A tyrosine on a strand of the target, with leucines nearby, is the landmark of this site, which also takes in a glutamate-rich helix and several loops. The target is an excisionase from Bacteroidales, possibly one domain of it, and the binder is a nanobody.

Target: MREQTIDTTVCPPLKAEYLDIIDVSKLLKVEQKTVYNWVSAGKIPYLKANGRLLFLREEIDEMLRKQTTE

Starting nanobody: QVQLVESGGGSVQAGGSLRLSCAASGTTSNIIVEGWFRQAPGKEREGVAALYRRIGRTYYADSVKGRFTVSLDNAKNTVYLQMNSLKPEDTALYYCAAEALNPYDDSGPLSNYYWGQGTQVTVSA

Backbone model:
């Protein structure tokens, strides 16, 4: 389970947490199709690597922070 | 791939300041996270600061918060570590590191870590 607080005193560097489409759909409580549509529309930050669609957890969290602090 | 070259190390008295630089070259568009680590003699390497390139979010070790600042100059592909109010316990070999995506290797790791050779910082009492 994910740690409640972010620990910035790690060795090696802060390891990026990568999510796949299933992880994002569960995190945001939407269908995978909805996440695909958001990617296509440029509404969610994403990466392409190893022939796969991926997401950085930190970028998803930042997107959500901006929505909640508006 | 990615190459990292540190500079800016040196000797300074306690209370002084230094600015370290980490110039990145190669496939730098694949860099996700950049950061600074340090290792004092007889100690394990520890993380000092990190920067998420695409969103600009920064993280710091508790021991350096308020004294060190990490920043990025996109035009130069260079990450800086501004070190203020230096203490003797900050003496260490400082390494720049980066995590970069491996975009075309379906059978390998999703990302690779790249390290510089290190630059020495010595803080005398």
């Amino acid at each position: 389970m994910r740690e409640q607080t972010i620990d910035t005193t790690v060795c090696p560097p802060l390891k990026a947490e990568y999510l796949d489409i299933i992880d994002v759909s569960k995190l945001l409580k939407v269908e995978q199709k909805t996440v695909y549509n958001w990617v296509s529309a440029g509404k969610i930050p994403y990466l392409k690597a190893n022939g796969r669609l991926l997401f950085l957890r930190e970028e998803i969290d930042e997107m959500l922070r901006k929505q909640t602090t508006e | 791939q990615v190459q990292l070259v540190e500079s800016g190390g040196g000797s300074v008295q306690a209370g002084g300041s230094l600015r370290l630089s980490c110039a990145a070259s190669g496939t730098t568009s694949n860099i996700i996270v950049e950061g600074w680590f340090r290792q004092a003699p007889g100690k394990e390497r520890e993380g000092v600061a990190a920067l998420y390139r695409r969103i600009g979010r920064t993280y710091y070790a508790d021991s350096v918060k308020g004294r060190f600042t990490v920043s990025l100059d996109n035009a130069k592909n260079t990450v800086y570590l501004q070190m203020n109010s230096l203490k003797p316990e900050d003496t260490a070999l400082y390494y720049c590191a980066a995590e970069a995506l491996n975009p075309y290797d379906d059978s390998g790791p999703l990302s690779n870590y790249y390290w510089g050779q290190g630059t020495q910082v010595t803080v005398s009492a």

All structures here are modelled, and every effect on binding comes from a computed score rather than an experiment. Numbering runs sequentially along each chain, following no antibody scheme. Each mutant is made from the working design, the best so far, and compared with it.

## Mutant 1

Q: The binder's Y104, in CDR3, only grazes the target's N50. What does Y104V do?

A: The mutant ranks about the same and is not kept. Valine grazes N50 too, so the ring seems to add little here.

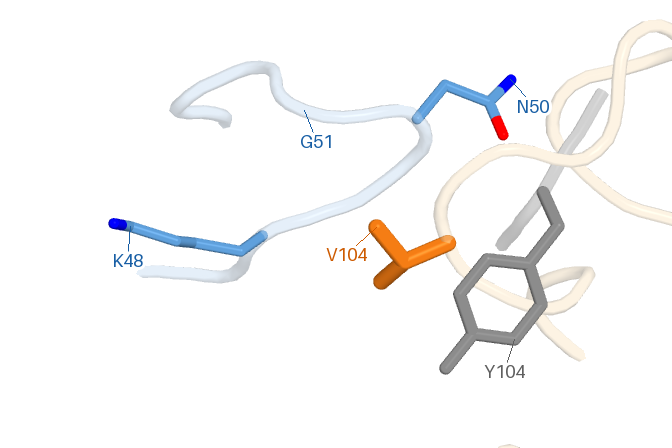
Y104V near target K48, N50 and G51, with the old side chain gray, the new one orange and the target's residues blue. Dashes in these pictures mark polar contacts in a single prediction; some don't hold up in repeat predictions, and the text doesn't count them.

## Mutant 2

Q: Y113, also in CDR3, brushes the target's K15. How does Y113F fare?

A: The predicted effect is neutral, and tyrosine stays. Phenylalanine rests against target L14 and K15 without evident gain, suggesting the hydroxyl matters little.

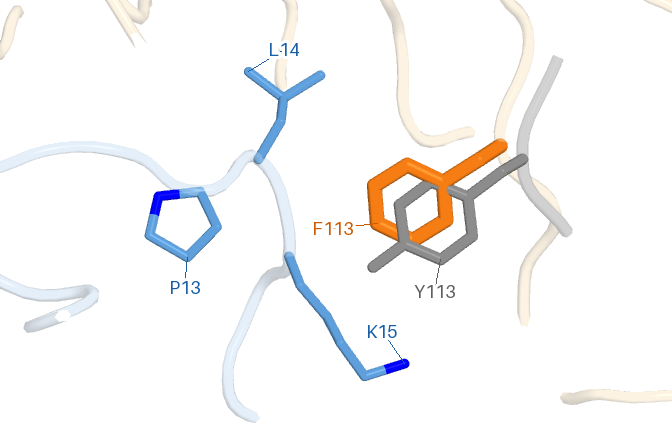
Y113F with target P13, L14 and K15.

## Mutant 3

Q: In CDR2, Y52 lies against the target's E58. R54 touches target L47, salt-bridges to E59 and hydrogen-bonds to the Y46 backbone. What follows from Y52R with R54H?

A: The pair ranks far worse and is dropped. No reliable binding pose emerges. Histidine probably cannot match arginine's reach and charge, but either change could be responsible.

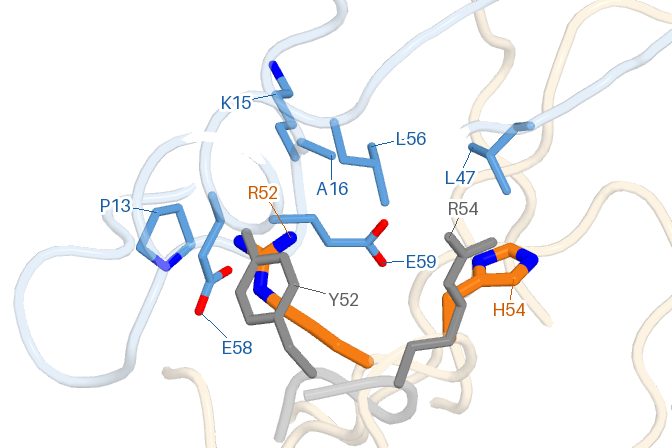
Y52R and R54H with target L47, L56, E58 and E59.

## Mutant 4

Q: S111 in CDR3 just reaches the target's Y18. What about S111Q?

A: The score is essentially unchanged, so serine remains. Glutamine makes no lasting target contact, and the position appears peripheral.

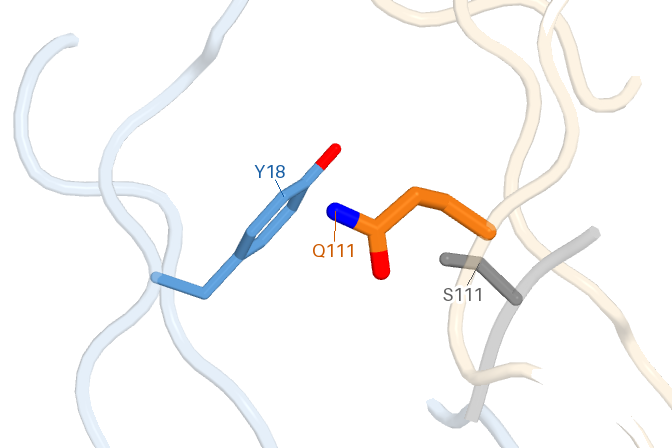
S111Q beside target Y18.

## Mutant 5

Q: I32 in CDR1 sits against the target's L47 and L56, while P103 in CDR3 skims its A49 and N50. What do I32V and P103T do together?

A: This mutant is predicted to bind more tightly and becomes the working design. V32 lightly touches target A16, Y18, L47 and L56, T103 skims K48 and N50, and the binder's Y52 gains contact with L56. These light contacts explain little, and neither change can be credited alone.

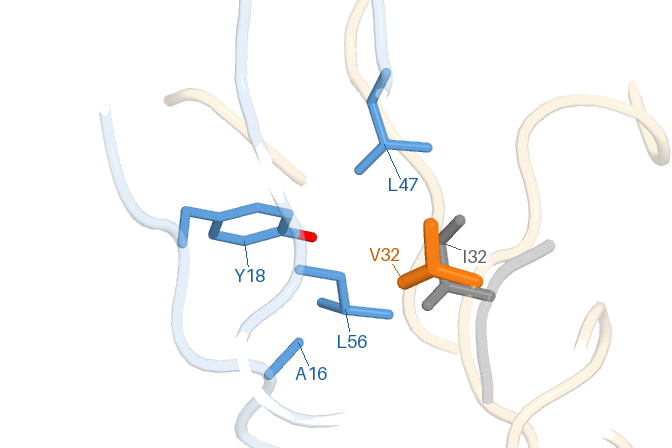
I32V among target A16, Y18, L47 and L56.

## Mutant 6

Q: V33 in CDR1 contacts the target's L14, and L110 in CDR3 covers its Y18 and L54. How do V33L and L110E fare?

A: The pair ranks better, and both are carried forward. L33 reaches target K15 and A16, while E110 still lies along Y18 and L54, presumably using its nonpolar stem. The binder's R57 also gains a salt bridge to target E58. Which change helps is unresolved.

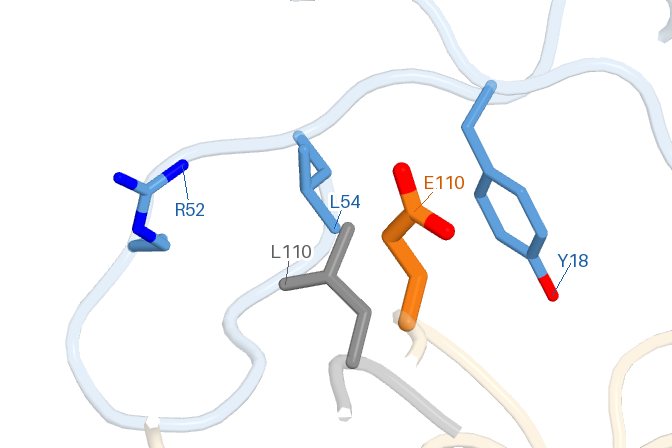
L110E with target Y18, R52 and L54.

## Mutant 7

Q: Y52 leans on the target's E58. What happens with Y52H?

A: A far weaker binder is expected, so tyrosine stays. The model cannot place the mutant with confidence. The smaller, more polar ring may fill this space poorly.

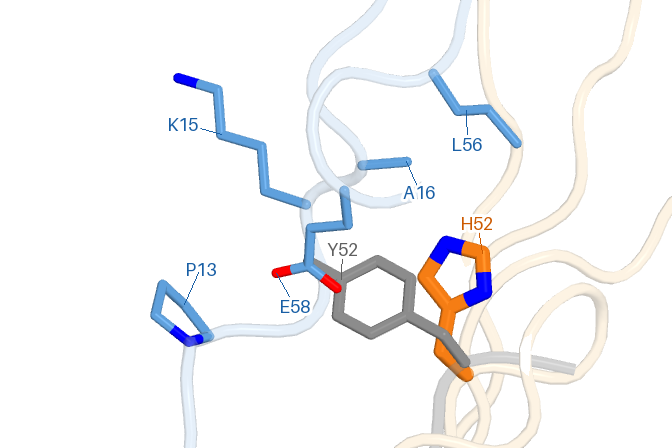
Y52H with target P13, L56 and E58.

## Mutant 8

Q: Y59 in CDR2 touches the target's P12 and P13 and hydrogen-bonds to its E58. L101 in CDR3 contacts target Y18 and L47. What comes of Y59K with L101I?

A: The mutant is inferior by the score and is set aside. K59 salt-bridges to E58 but leaves the prolines, and I101 trades target L47 for L54. The pose shifts, and the binder's E110 loses its contacts with Y18 and L54. The new charge pair may not repay the lost packing.

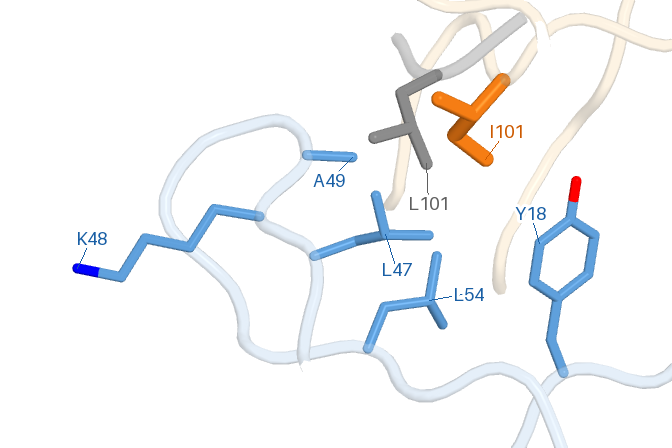
L101I with target Y18, L47 and L54.

## Mutant 9

Q: Y52 rests on the target's E58, and the backbone of Y104 now hydrogen-bonds to its N50. What do Y52E and Y104W do?

A: The predicted effect is strongly negative, and neither is kept. There is no trustworthy pose to inspect. Glutamate beside E58 would plausibly be repelled, though the bulky tryptophan could also contribute.

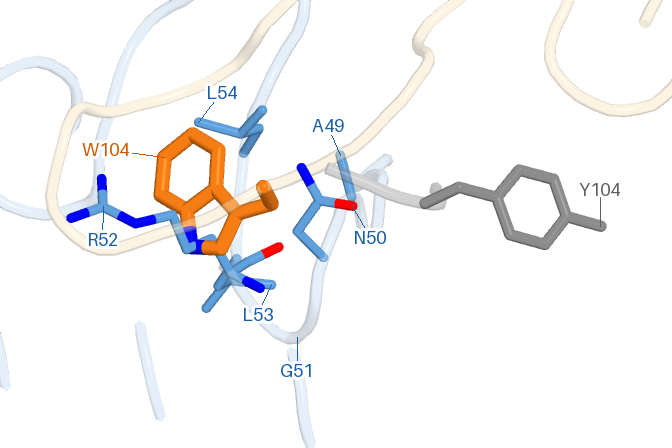
Y104W, laid onto the earlier design's pose, near target A49, N50 and R52.

## Mutant 10

Q: I55 in CDR2 lies across the target's helical E58, E59 and E62. How does I55N fare?

A: It is predicted to bind more weakly and is discarded. Asparagine hydrogen-bonds to E62 but leaves the other glutamates, and the binder's R57 loses its salt bridge to E62. Even an acidic helix offers nonpolar stems, which isoleucine probably covers better.

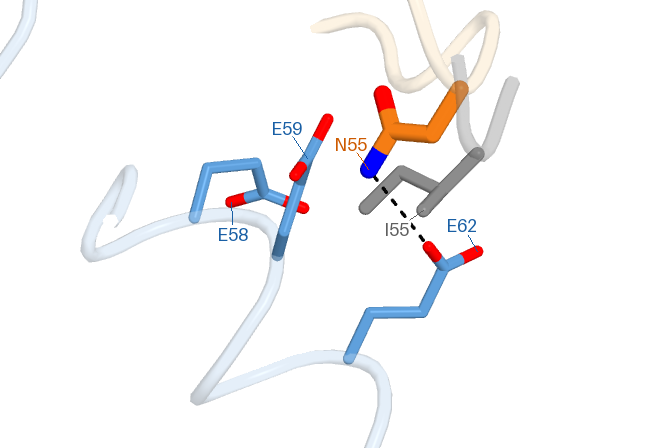
I55N against target E58, E59 and E62.

## Mutant 11

Q: Y52 contacts the target's E58, and Y113 now grazes its L14. What about Y52H combined with Y113V?

A: The combination ranks worse and is dropped. H52 stays against E58 and V113 meets target L14 and K15, but the binder's R57 loses its bridge to target E62. The penalty is milder than for Y52H alone, so valine may partly compensate.

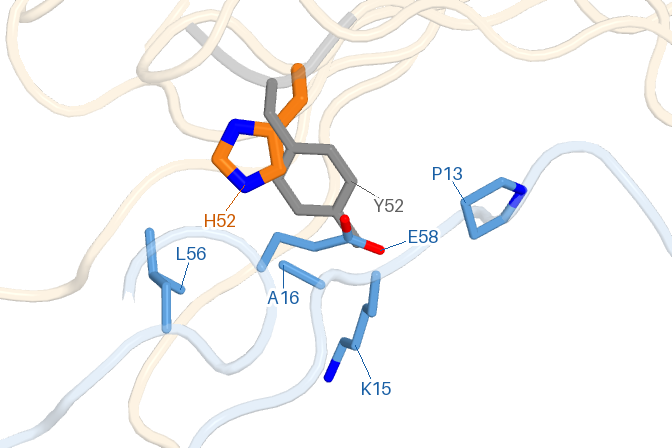
Y52H with target P13, K15, L56 and E58.

## Mutant 12

Q: Y113 makes only glancing contact with the target's L14. What does Y113I do?

A: The mutant is superior by the score and takes over as the working design. Isoleucine settles against L14, the binder's L33 reaches target P13, and its E99 and E110 both gain salt bridges to target K15. Since phenylalanine brought no gain earlier, a branched aliphatic shape may seat this region better than a ring.

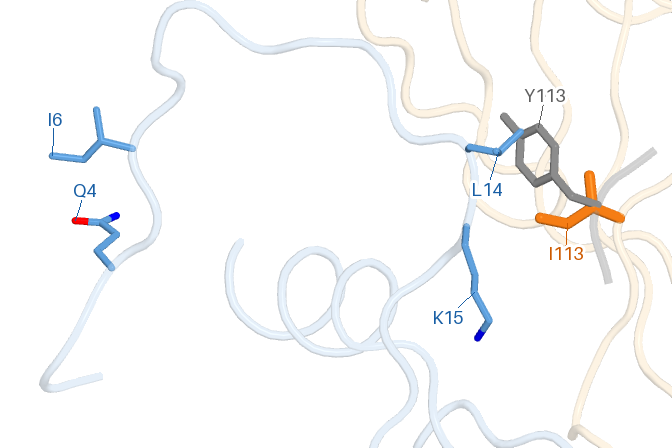
Y113I with target Q4, I6, L14 and K15.

## Mutant 13

Q: Y59 touches the target's P12 and P13 and hydrogen-bonds to its E58. E110 bridges to target K15 and covers Y18 and L54. What follows from Y59I with E110M?

A: The pair ranks level with the working design and is not adopted. I59 keeps the prolines and M110 keeps Y18 and L54, while the hydrogen bond and the K15 bridges disappear. Nonpolar coverage may be what these positions chiefly supply, although opposing effects could cancel.

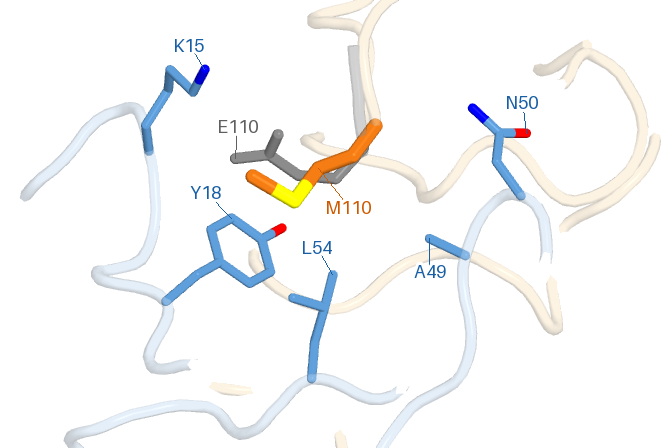
E110M with target K15, Y18 and L54.

## Mutant 14

Q: The backbone of G108 in CDR3 hydrogen-bonds to the target's N50. How does G108D fare?

A: It is expected to be a weaker binder, so glycine stays. Aspartate has no stable target contact, the binder's E110 leaves target Y18, and its E99 loses the K15 bridge. Glycine probably permits a loop shape that a side chain disturbs.

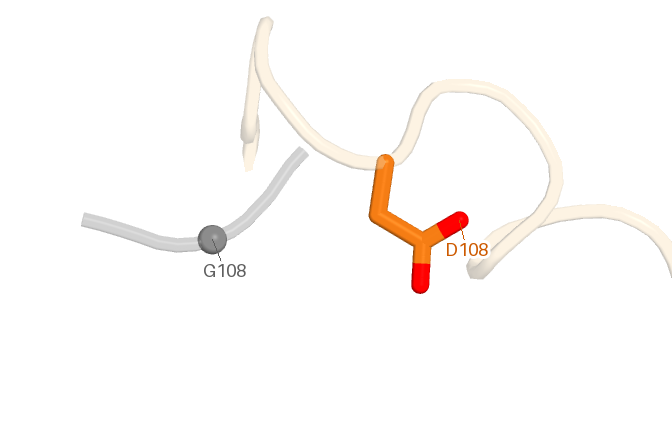
G108D, with the old binder laid onto the new pose and no target residue close enough to draw.

## Mutant 15

Q: E34 in CDR1 has no persistent contact with the target. What does E34Y do?

A: The predicted effect is positive, and the change joins the working design. Tyrosine makes no persistent contact either, so the contacts do not explain the gain. It might support the binder's own loops.

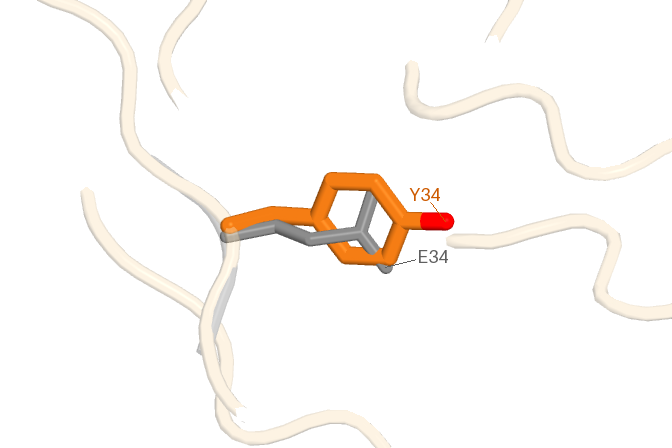
E34Y, with no target residue near enough to be shown.

## Mutant 16

Q: R54 bridges to the target's E59, touches L47 and hydrogen-bonds to the Y46 backbone. What happens with R54Y?

A: The mutant ranks far worse and is dropped. No dependable pose is found. Tyrosine offers bulk but likely cannot replace arginine's combination of positive charge and hydrogen-bond donors.

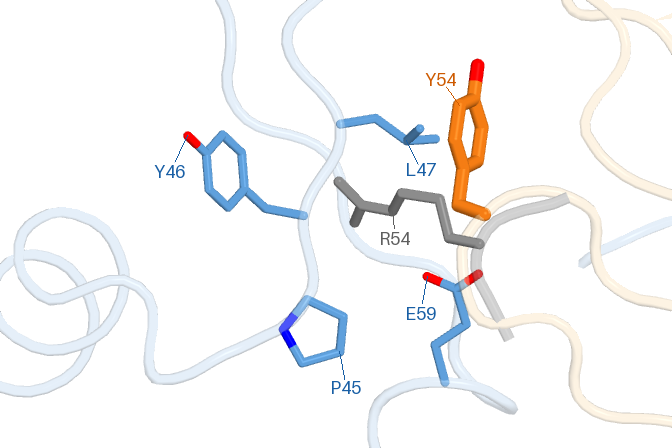
R54Y with target P45, Y46, L47 and E59.

## Mutant 17

Q: L101 nestles against the target's Y18 and L47. What about L101I by itself?

A: Predicted binding is about the same, and leucine stays. Isoleucine keeps both contacts. This points toward Y59K as the problem in mutant 8, though the working design has since changed.

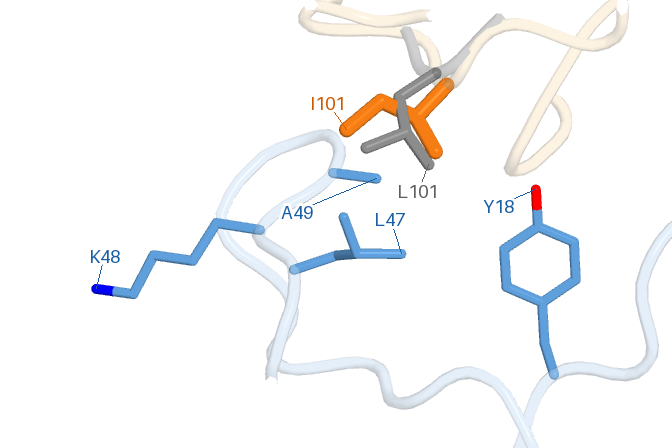
L101I with target Y18, L47, K48 and A49.

## Mutant 18

Q: E99 in CDR3 salt-bridges to the target's K15 and hydrogen-bonds to its Y18 and A16 backbone. How does E99L fare?

A: It is predicted to bind far more weakly and is discarded. The pose shifts, leaving leucine against target I6 and A16. Leucine can make none of those polar bonds, which probably hold the binder in register.

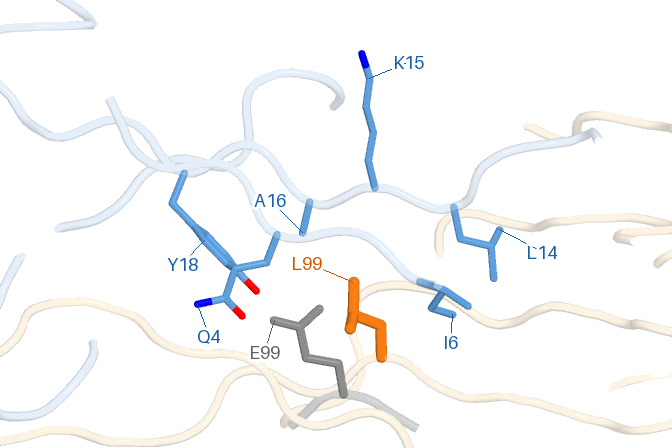
E99L with target I6, K15, A16 and Y18.

## Mutant 19

Q: L101 contacts the target's Y18 and L47, while E110 covers its Y18 and L54 and bridges to K15. What do L101A and E110T do?

A: The mutant is far inferior by the score and is not kept. The pose moves, A101 retains only Y18, and T110 loses steady contact. Shortening both side chains probably uncovers the hydrophobic patch, but their shares cannot be separated.

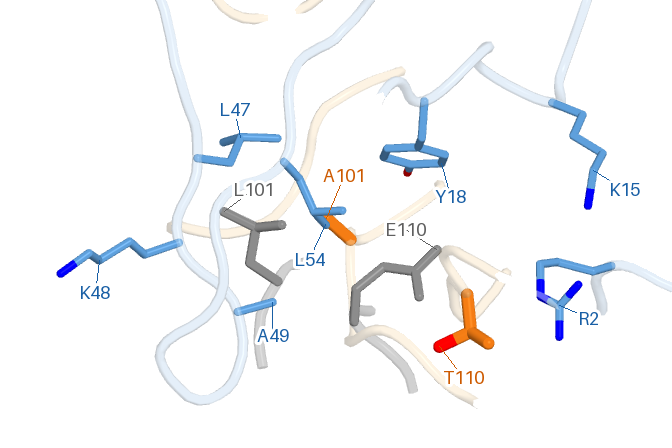
L101A and E110T with target K15, Y18, L47 and L54.

## The overall best

Mutant 15 is the best design, carrying I32V, V33L, E34Y, P103T, L110E and Y113I. It ranks far better than the start, and its interface is predicted with confidence.

Final nanobody: QVQLVESGGGSVQAGGSLRLSCAASGTTSNIVLYGWFRQAPGKEREGVAALYRRIGRTYYADSVKGRFTVSLDNAKNTVYLQMNSLKPEDTALYYCAAEALNTYDDSGPESNIYWGQGTQVTVSA

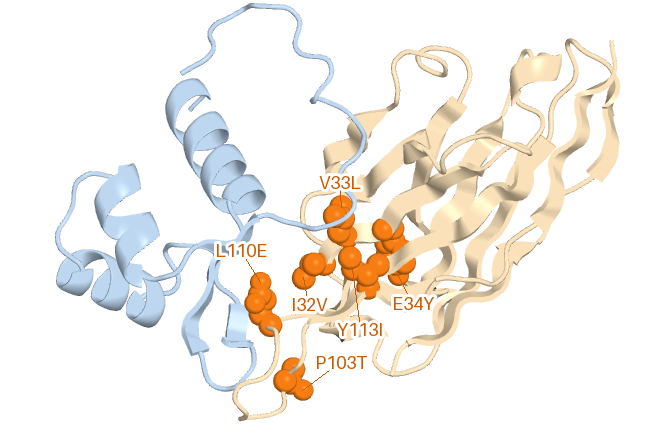
The final complex, target pale blue and binder pale orange, with side chains that differ from the start as orange spheres.

## What this target wants

On the target's acidic helix, the predictions favor the binder's R54 paired with E59, Y52 against E58 and I55 across the glutamate stems. The binder's R57 also bridges to E58 and E62, though it is never varied.

Around the target's Y18, they favor the polar bonds of binder E99, leucine or isoleucine at 101, and a long side chain at 110, whether leucine, glutamate or methionine. Along the target's loop from P12 to K15, they favor binder I113 and a nonpolar surface at 59. Binder G108 suits the loop meeting target N50, and Y34 is favored for unclear reasons.

The predictions argue against replacing binder Y52, R54, E99 or G108 with the residues tried, shortening 101 and 110 together, or trading broad packing for an isolated polar bond.